Antibody Fv replacements against a SPOR domain-containing protein

The target is a SPOR domain-containing protein from Ligilactobacillus salivarius: MESVYIVQMTFSGVKNYVVGVFENLEDAEKVATDKMSKVTNDYYWVDGIPGTKFLVENAKEKIQVMLTVKKYLVNNK

The starting Fv, with VH and VL each numbered sequentially: VH: QITLKESGPTLVKPTQTLTLTCTVSGFSVRYAALHWIRQPPGKALEWLGVIYYDGITDYNAAFMSRLTITKDNSKNQVVLTMNNMDPVDTATYYCARFNGINPEESYWGQGTLVTVSS VL: DIQMTQSPSSLSASVGDRVTITCKASQDVTFWLAWYQQKPGKAPKLLIYDGFSRKTGVPDRFSGSGYGTDFTFTISSLQPEDIATYFCQQAYQYQFTFGQGTKLEIK

Here is the predicted structure of the unmutated complex.
């Protein structure tokens, strides 16, 4: 039984897409920060609902970017 | 070193309001979700509620009419307020951080016993 | 909300025995289940998370299994220091709920 981490990127709360699927939390986090760093260097990780963490920008801009890292169990078949 | 410490009165009279403060060291409550849980003597743990990084709260429906959780990011504190205390509310109260994506990074306070009696 | 029902409520066993405790969720929690040990006057201590993952530093005699609604916690060979109350917690939803606990005693 193994788990994966899915990274999603959300723009202005309406458009989102999968950035990638990773076996390690650290790899997922690195890719999320790399993506966010293209938008801003002023961001932070926050606790989400169970199995989830968010990377949020520290800004008051109209366009807001959020990265979500969520843990899933791989159904082993 | 991460610590969570609950502080406040240990004795409260029926109908009074309980205020407990969770003081956090080793991480910032600004970015964390902090929970309150209680345990009546000899009984199961009861989840009371959570306050998220952005100040949004979620409460156990059984307590939501008299429960408020707030936080002060500058003091690194989370505050539980519970109105209209009753002897059945006698319990040890805990604050905790649960990290669902990495559960080994979860932490509990030591708890504080609050007795509600006339 | 999700109710957690734990069996048995108390258990008496001898040193070296295999101990099994079960937890049933009122709805599917997938693998989002944790097991805790609690000694009198102390905060709960996490032993097992994600149904089967042992926390770093927890002895390998402790294990968990299950998926969905039915979960099992096992102590393969009971030790004197294992006297405690054990309980499960669903971590599937932000409204956490806990099993009522199993008080484990050495006979």
């Amino acid at each position: 039984m193994e788990s994966v981490y899915i990274v999603q990127m959300t723009f202005s709360g309406v458009k989102n897409y999968v950035v990638g699927v990773f076996e390690n939390l650290e790899d997922a986090e690195k890719v999320a920060t790399d993506k966010m760093s293209k938008v801003t260097n002023d961001y932070y990780w926050v606790d989400g609902i169970p199995g989830t963490k968010f990377l949020v920008e520290n800004a008051k801009e109209k366009i807001q970017v959020m990265l979500t890292v969520k843990k899933y169990l791989v159904n082993n078949k | 070193q991460i610590t969570l410490k609950e502080s406040g009165p240990t004795l409260v009279k029926p109908t009074q309001t309980l205020t407990l403060t969770c003081t956090v060291s080793g991480f910032s409550v600004r970015y964390a979700a902090l929970h309150w849980i209680r345990q009546p003597p000899g009984k199961a743990l009861e989840w009371l509620g959570v306050i998220y990084y952005d100040g949004i709260t979620d409460y156990n429906a059984a307590f939501m009419s008299r429960l408020t959780i707030t936080k002060d990011n500058s003091k690194n504190q989370v505050v539980l307020t519970m109105n209209n205390m009753d002897p059945v509310d006698t319990a040890t109260y805990y604050c905790a951080r649960f990290n669902g994506i990495n559960p080994e990074e979860s932490y509990w306070g030591q708890g504080t016993l609050v007795t509600v009696s006339s | 909300d999700i109710q957690m029902t734990q069996s048995p409520s108390s258990l008496s066993a001898s040193v070296g025995d295999r101990v099994t405790i079960t937890c049933k969720a009122s709805q599917d929690v997938t693998f989002w289940l944790a097991w805790y040990q609690q000694k009198p006057g102390k905060a709960p201590k996490l032993l097992i998370y994600d149904g089967f993952s042992r926390k770093t530093g927890v002895p390998d005699r402790f294990s968990g299994s299950g998926y969905g609604t039915d979960f099992t916690f096992t102590i393969s060979s009971l030790q004197p220091e294992d006297i405690a109350t054990y309980f499960c917690q669903q971590a599937y939803q932000y409204q956490f709920t806990f099993g009522q606990g199993t008080k484990l005693e050495i006979k």

All structures and binding outcomes here are computed predictions, and none has been measured.

Problem: In what direction, if any, would VL Asp50Gln move binding to the target?

Solution: Steeply downward, in the prediction. VL Asp50, in CDR-L2, forms a salt bridge with target Lys71. Glutamine can hydrogen bond but has no charge, and the variant cannot be placed reliably on the target, which suggests that the charge pair anchors the interface. The starting design remains the running best.

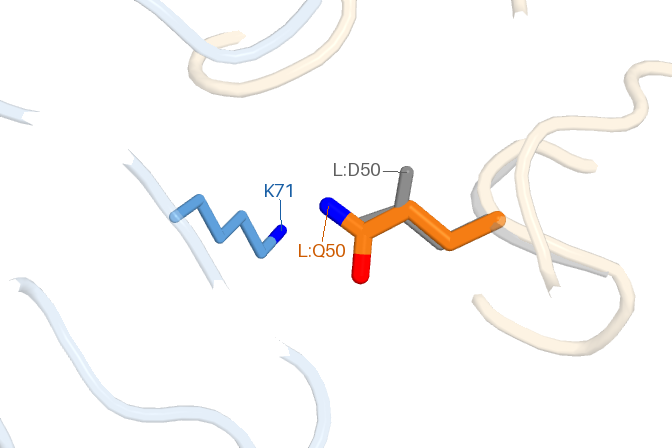
VL Asp50Gln beside target Lys71, overlaid on the earlier design's pose, with the old side chain gray, the new one orange and the target blue. Here and below, any dashes link polar atoms that lie close in one sampled model; the discussion ignores those that don't recur across predictions.

Problem: Would the VL Phe31Leu variant bind the target less well than the running best?

Solution: No, it is predicted to bind about as well. In CDR-L1, the phenylalanine rests against target Leu73, whereas leucine meets target Met1. Target Leu73 also loses VL Tyr67 but gains VL Trp32 and Asp50, so the exchanges may cancel out. The replacement is not kept.

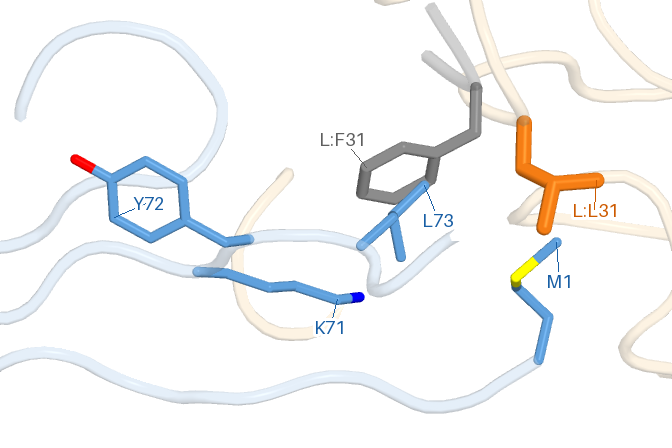
VL Phe31Leu with target Met1, Lys71, Tyr72 and Leu73.

Problem: Is the variant with VH Asp54Asn, Ile56Leu, Asn99Glu and Gly100Ser a poorer binder than the running best?

Solution: Yes, it is predicted to be poorer, and it is dropped. Of these CDR-H2 and CDR-H3 residues, only VH Gly100 even grazes the target, at Gly51. The variant has no dependable modelled placement, so the contacts do not explain the loss.

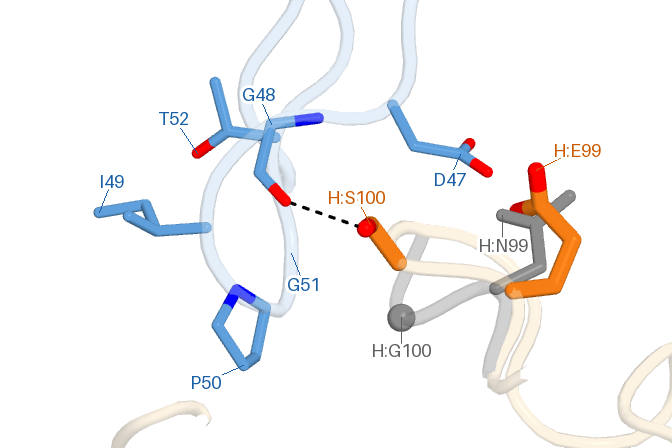
VH Gly100Ser and Asn99Glu near the target stretch from Asp47 to Thr52.

Problem: Is binding to the target enhanced by the VL Phe31Gly variant?

Solution: Yes, predicted binding is enhanced, and this becomes the running best. Glycine only brushes target Leu73, while VL Trp32 and Asp50 close against that leucine and VL Tyr67 shifts from it to target Asn75. Leucine at VL 31 brings the same new Leu73 contacts without benefit, so they alone cannot explain the gain. Removing the side chain may let the neighbours settle more comfortably.

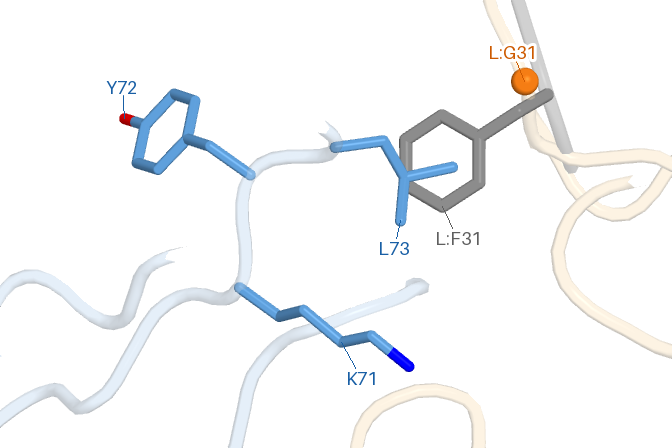
VL Phe31Gly with target Lys71, Tyr72 and Leu73.

Problem: Could you help me understand the effect of VH Tyr31Ala and Gly100Asn on recognition of the target?

Solution: Modelled recognition looks essentially the same, so neither is kept. Alanine in CDR-H1 preserves the tyrosine's contacts with target Tyr44 and Val46 and its backbone hydrogen bond to Asp47, suggesting that the ring is not essential. The asparagine adds a backbone hydrogen bond to target Lys71, and VH Arg30 reaches target Tyr44 and Asn58, with no net benefit.

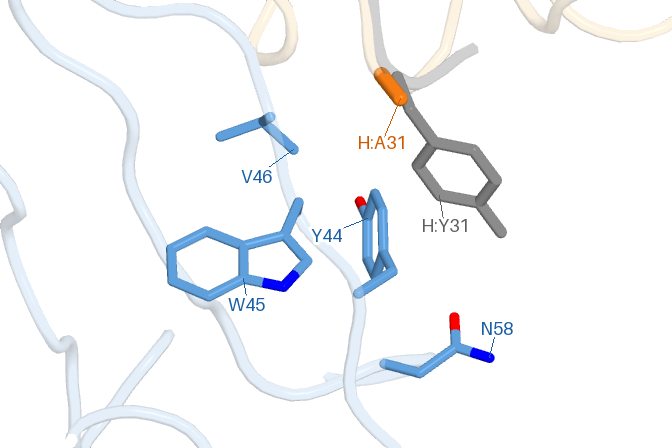
VH Tyr31Ala with target Tyr44, Trp45, Val46 and Asn58.

Problem: If we make VL Phe52Ser and Tyr92Leu, do we lose affinity?

Solution: No, predicted affinity rises, and both join the running best. VL Phe52 lies against target Glu2, while the serine lightly touches target Met1. VL 92, in CDR-L3, skims target Pro50 as either residue. A small polar side chain may suit the target's charged amino terminus better than a ring, though neither replacement is tested alone.

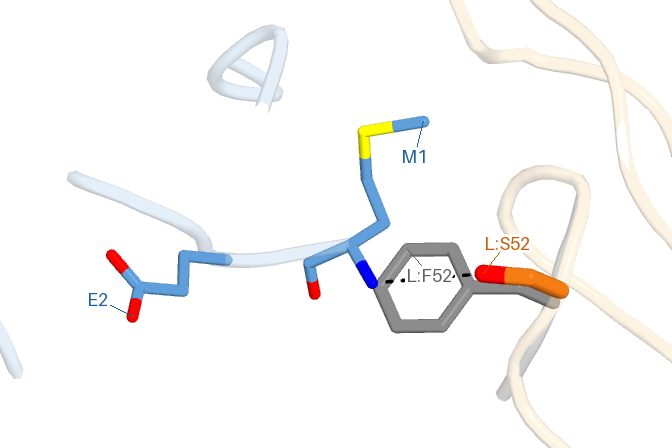
VL Phe52Ser with target Met1 and Glu2.

Problem: In what direction, if any, would VH Arg97Lys, Ile101Leu and Pro103Thr with VL Phe96Thr move binding?

Solution: Far downward, as computed, so the running best stands. VH Lys97 keeps the salt bridge to target Asp47, and VH Thr103 gains a hydrogen bond to target Lys71. However, VH Gly100 and Leu101 no longer make backbone hydrogen bonds to that lysine, and target Pro50 loses both VL Phe96 and Tyr94 as partners. Lost backbone bonding and lost aromatic cover for the proline are both plausible causes.

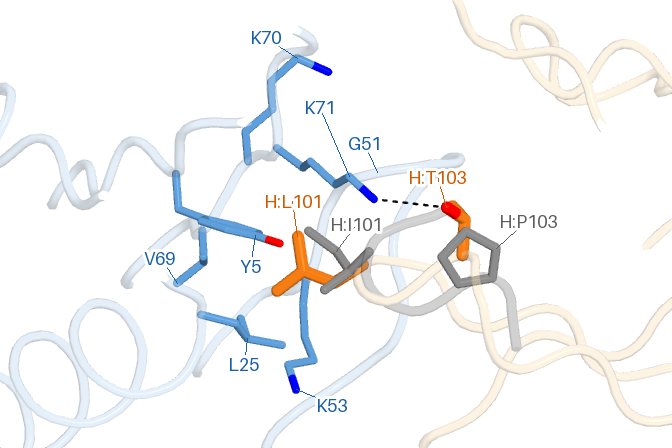
VH Ile101Leu and Pro103Thr with target residues including Tyr5, Leu25, Val69 and Lys71.

Problem: Would the variant with VH Tyr31Thr and Gly100Met plus VL Gly31Glu and Tyr94Asp bind less well than the running best?

Solution: Yes, much less well by prediction, and it is discarded. VH Thr31 preserves the tyrosine's contacts, but VH Met100 trades the backbone hydrogen bond to target Lys71 for contact with Pro50. VL Glu31 sits against target Leu73, and VL Asp94 replaces a ring against target Pro50. Pressing carboxylates onto these nonpolar residues is probably costly.

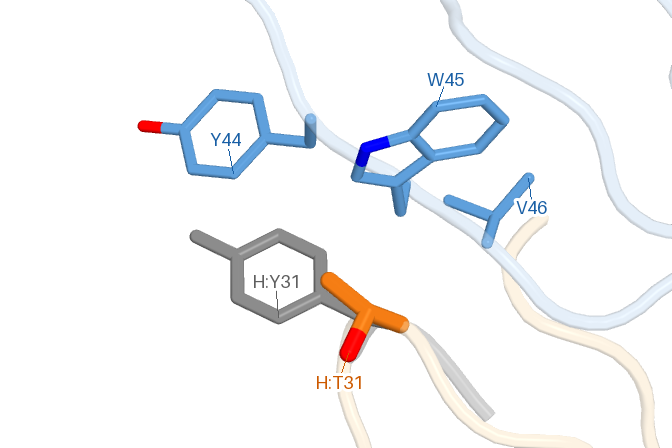
VH Tyr31Thr with target Tyr44, Trp45 and Val46.

Problem: Is the variant with VH Tyr31Asn, Ala33Gly, Tyr52Leu and Arg97Lys a poorer binder than the running best?

Solution: Yes, it is expected to be far poorer and is not kept. VH Asn31 and Lys97 retain their predecessors' contacts, but VH Gly33 loses the backbone hydrogen bond to target Asp47, perhaps because glycine loosens the loop. VH Leu52 reaches target Gly48 but no longer Ile49, and VL Phe96 leaves target Pro50. Both variants carrying VH Lys97 fare badly, though neither isolates it.

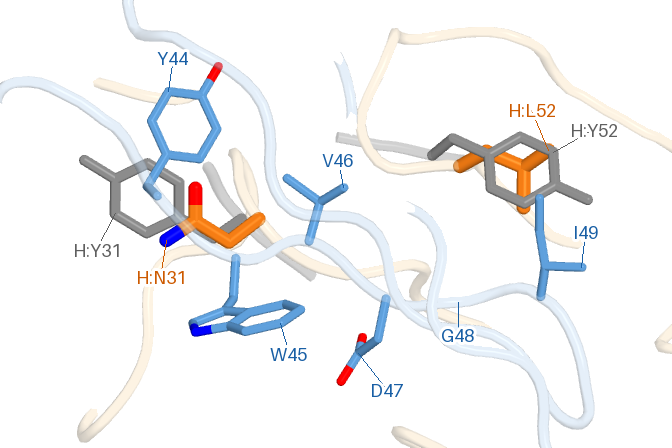
VH Tyr31Asn and Tyr52Leu along target Tyr44 to Ile49.

Problem: Is binding enhanced by VH Gly100Thr and Ile101Val?

Solution: No, predicted binding is essentially unaltered, and the running best stays. Threonine adds contact with target Pro50 and a hydrogen bond to the backbone of target Gly51. The shorter valine gives up packing against target Val69 and Lys71, although both backbone hydrogen bonds to that lysine survive. A gain at one position may offset a loss at the other.

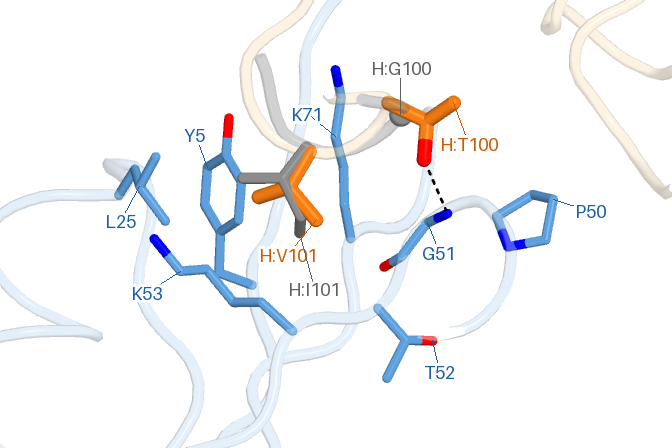
VH Ile101Val and Gly100Thr with target residues including Leu25, Pro50, Gly51 and Lys71.

Problem: How would VH Tyr31Trp and Ala33Lys affect recognition of the target?

Solution: Predicted recognition suffers, so both are set aside. Tryptophan retains the tyrosine's contacts, and lysine adds packing and a hydrogen bond at target Gly48. Elsewhere, VH Tyr53 loses target Val56 and VH Ile101 stops packing against target Lys71. The extra bulk may push neighbouring loops out of position.

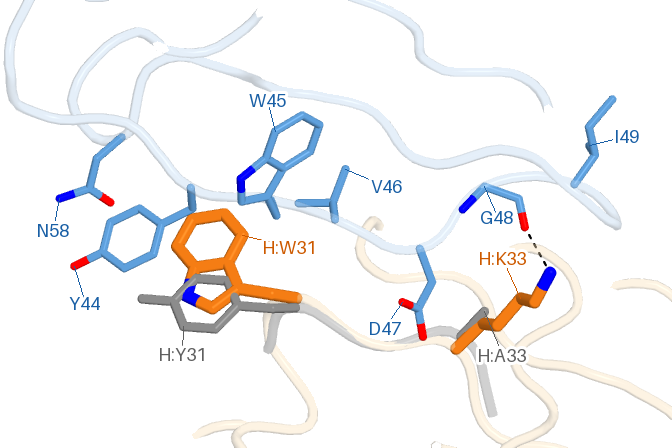
VH Tyr31Trp and Ala33Lys with target Tyr44 to Ile49 and Asn58.

Problem: If we make VH Tyr53Leu and Arg97Gly, do we lose affinity?

Solution: Yes, predicted affinity falls sharply, and the pair is rejected. In the running best, VH Tyr53 covers target Val46 and Val56, and VH Arg97 pairs with target Asp47. The variant's placement is uncertain, but glycine cannot form that salt bridge. This is a likely cause, and losing the ring may contribute.

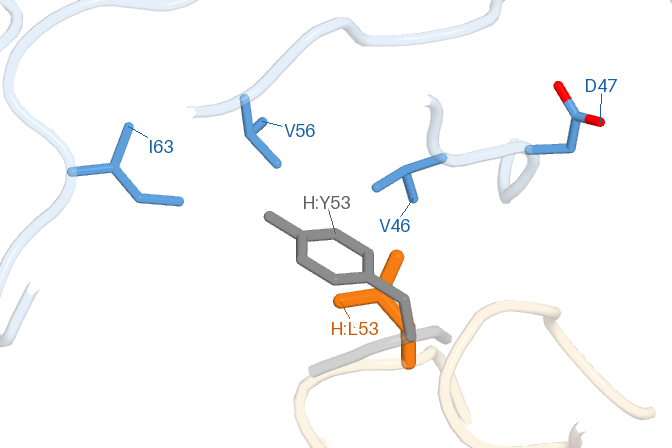
VH Tyr53Leu with target Val46, Asp47, Val56 and Ile63.

Problem: In what direction, if any, would VH Tyr52Asn, Phe98Leu and Gly100Thr with VL Thr30Asp move binding?

Solution: Upward, by prediction, and all four enter the running best. VH Thr100 again hydrogen bonds to the backbone of target Gly51 while holding Lys71, this time with VH Ile101 intact. VH Asn52 gives up the tyrosine's contacts with target Gly48 and Ile49, and VH 98 and VL 30 make no lasting contact before or after. VH Tyr53 moves from target Val56 to Phe54, and VH Asn102 meets target Leu25. The threonine's hydrogen bond may help, but the gain belongs to the set.

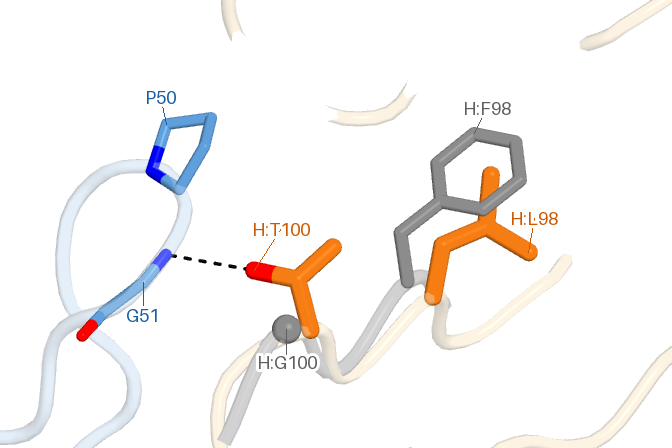
VH Gly100Thr and Phe98Leu with target Pro50 and Gly51.

Problem: Would the variant with VH Ala33Tyr and Asn102Val plus VL Gly31Met and Phe96Trp bind less well than the running best?

Solution: Yes, far less well as modelled, and it is dropped. VH Tyr33 presses on target Asp47 and Gly48, VL Met31 meets target Leu73, and VL Trp96 stays on target Pro50. Meanwhile, VH Val102 and Ile101 loosen their hold on target Leu25, and VH Thr100 loses its backbone bond to target Lys71. Larger side chains may be unseating CDR-H3.

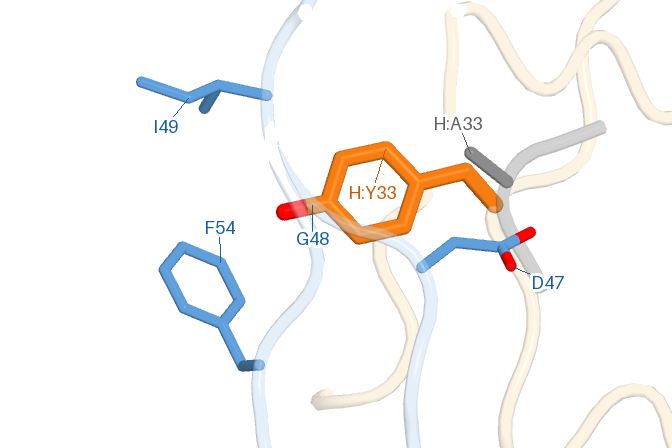
VH Ala33Tyr with target Asp47, Gly48, Ile49 and Phe54.

Problem: Is the variant with VH Thr100Gly plus VL Gly31Ile, Ser52Phe and Ser53Asn a poorer binder than the running best?

Solution: Yes, far poorer in the prediction, so nothing is carried forward. The reversions at VH 100 and VL 52 remove hydrogen bonds to the target backbone at Gly51 and Met1, respectively. VL Ile31 lies against target Leu73, which VL Asp50 no longer reaches, and VL 53 still has no stable contact. The loss fits a preference for those hydrogen bonds and for glycine at VL 31, without separating them.

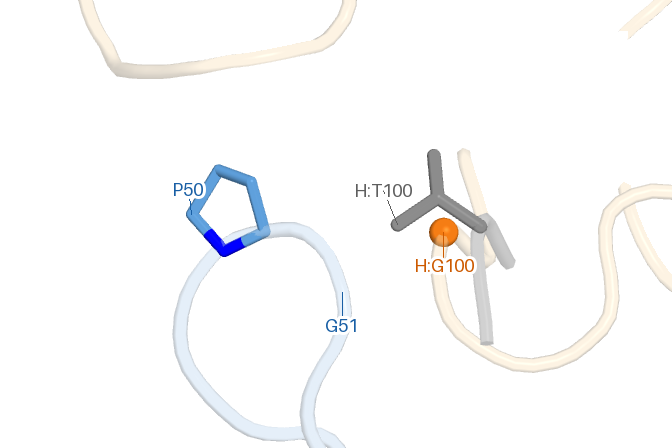
VH Thr100Gly with target Pro50 and Gly51.

Problem: Is binding enhanced by VH Ala32Leu, Tyr53Phe and Ile101Met with VL Tyr94Trp?

Solution: No, predicted binding is diminished, and the running best holds. VH Met101 keeps most of the isoleucine's contacts but loses target Leu25, as does VH Asn102. VH Phe53 keeps target Val46 but loses Phe54, and VH 32 still only grazes target Asp47. VL Trp94 adds target Ile49, apparently too little to compensate.

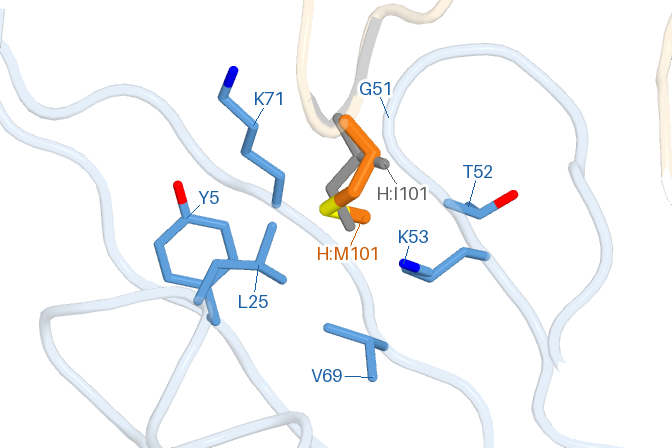
VH Ile101Met with target residues including Tyr5, Leu25, Val69 and Lys71.

Problem: What would VL Ala91Tyr do to recognition of the target?

Solution: Computed recognition looks about the same, and the replacement is not adopted. This CDR-L3 position only skims target Pro50 with either side chain, so the ring seems to find no partner. VH Thr100 gains contact with that proline but loses its backbone bond to target Lys71.

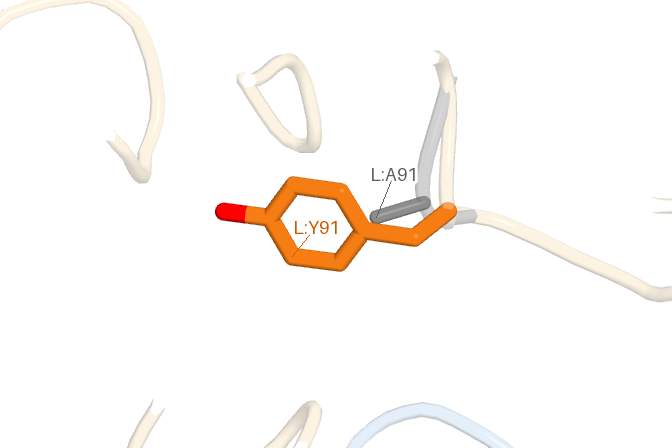
VL Ala91Tyr, with no target residue close enough to be drawn.

The overall best design carries VH Tyr52Asn, Phe98Leu and Gly100Thr with VL Thr30Asp, Phe31Gly, Phe52Ser and Tyr92Leu. It is predicted to bind far better than the start, with a confidently modelled interface.

Its sequence is: VH: QITLKESGPTLVKPTQTLTLTCTVSGFSVRYAALHWIRQPPGKALEWLGVINYDGITDYNAAFMSRLTITKDNSKNQVVLTMNNMDPVDTATYYCARLNTINPEESYWGQGTLVTVSS VL: DIQMTQSPSSLSASVGDRVTITCKASQDVDGWLAWYQQKPGKAPKLLIYDGSSRKTGVPDRFSGSGYGTDFTFTISSLQPEDIATYFCQQALQYQFTFGQGTKLEIK

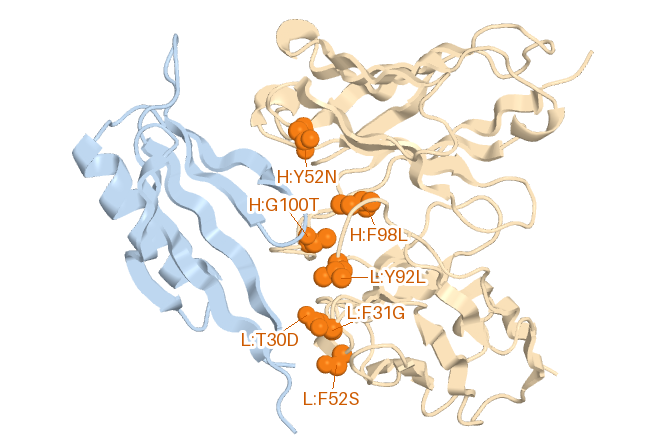
The whole final complex, with the target pale blue, the binder pale orange and side chains that differ from the start as orange spheres.

For this target, the predictions favor two charge pairs: VL Asp50 with target Lys71 and, on less direct evidence, VH Arg97 with target Asp47. They favor a branched hydrophobic residue at VH 101, where isoleucine spans target Tyr5, Leu25 and Val69. Backbone hydrogen bonds from VH 31 and 33 to target Asp47, and from VH 100 and 101 to target Lys71, appear worth preserving. So do the aromatic contacts of VH Tyr53 with target Val46 and Phe54, VL Trp32 with target Lys71 and Leu73, and VL Tyr94 and Phe96 with target Pro50.

Around that core, the predictions favor small residues: glycine at VL 31 and, judging from combined replacements, serine at VL 52 and threonine at VH 100, whose hydroxyls can bond to the target backbone. They argue against removing either salt bridge and, more tentatively, against replacing VH Ala33 or placing acidic residues at VL 31 and 94.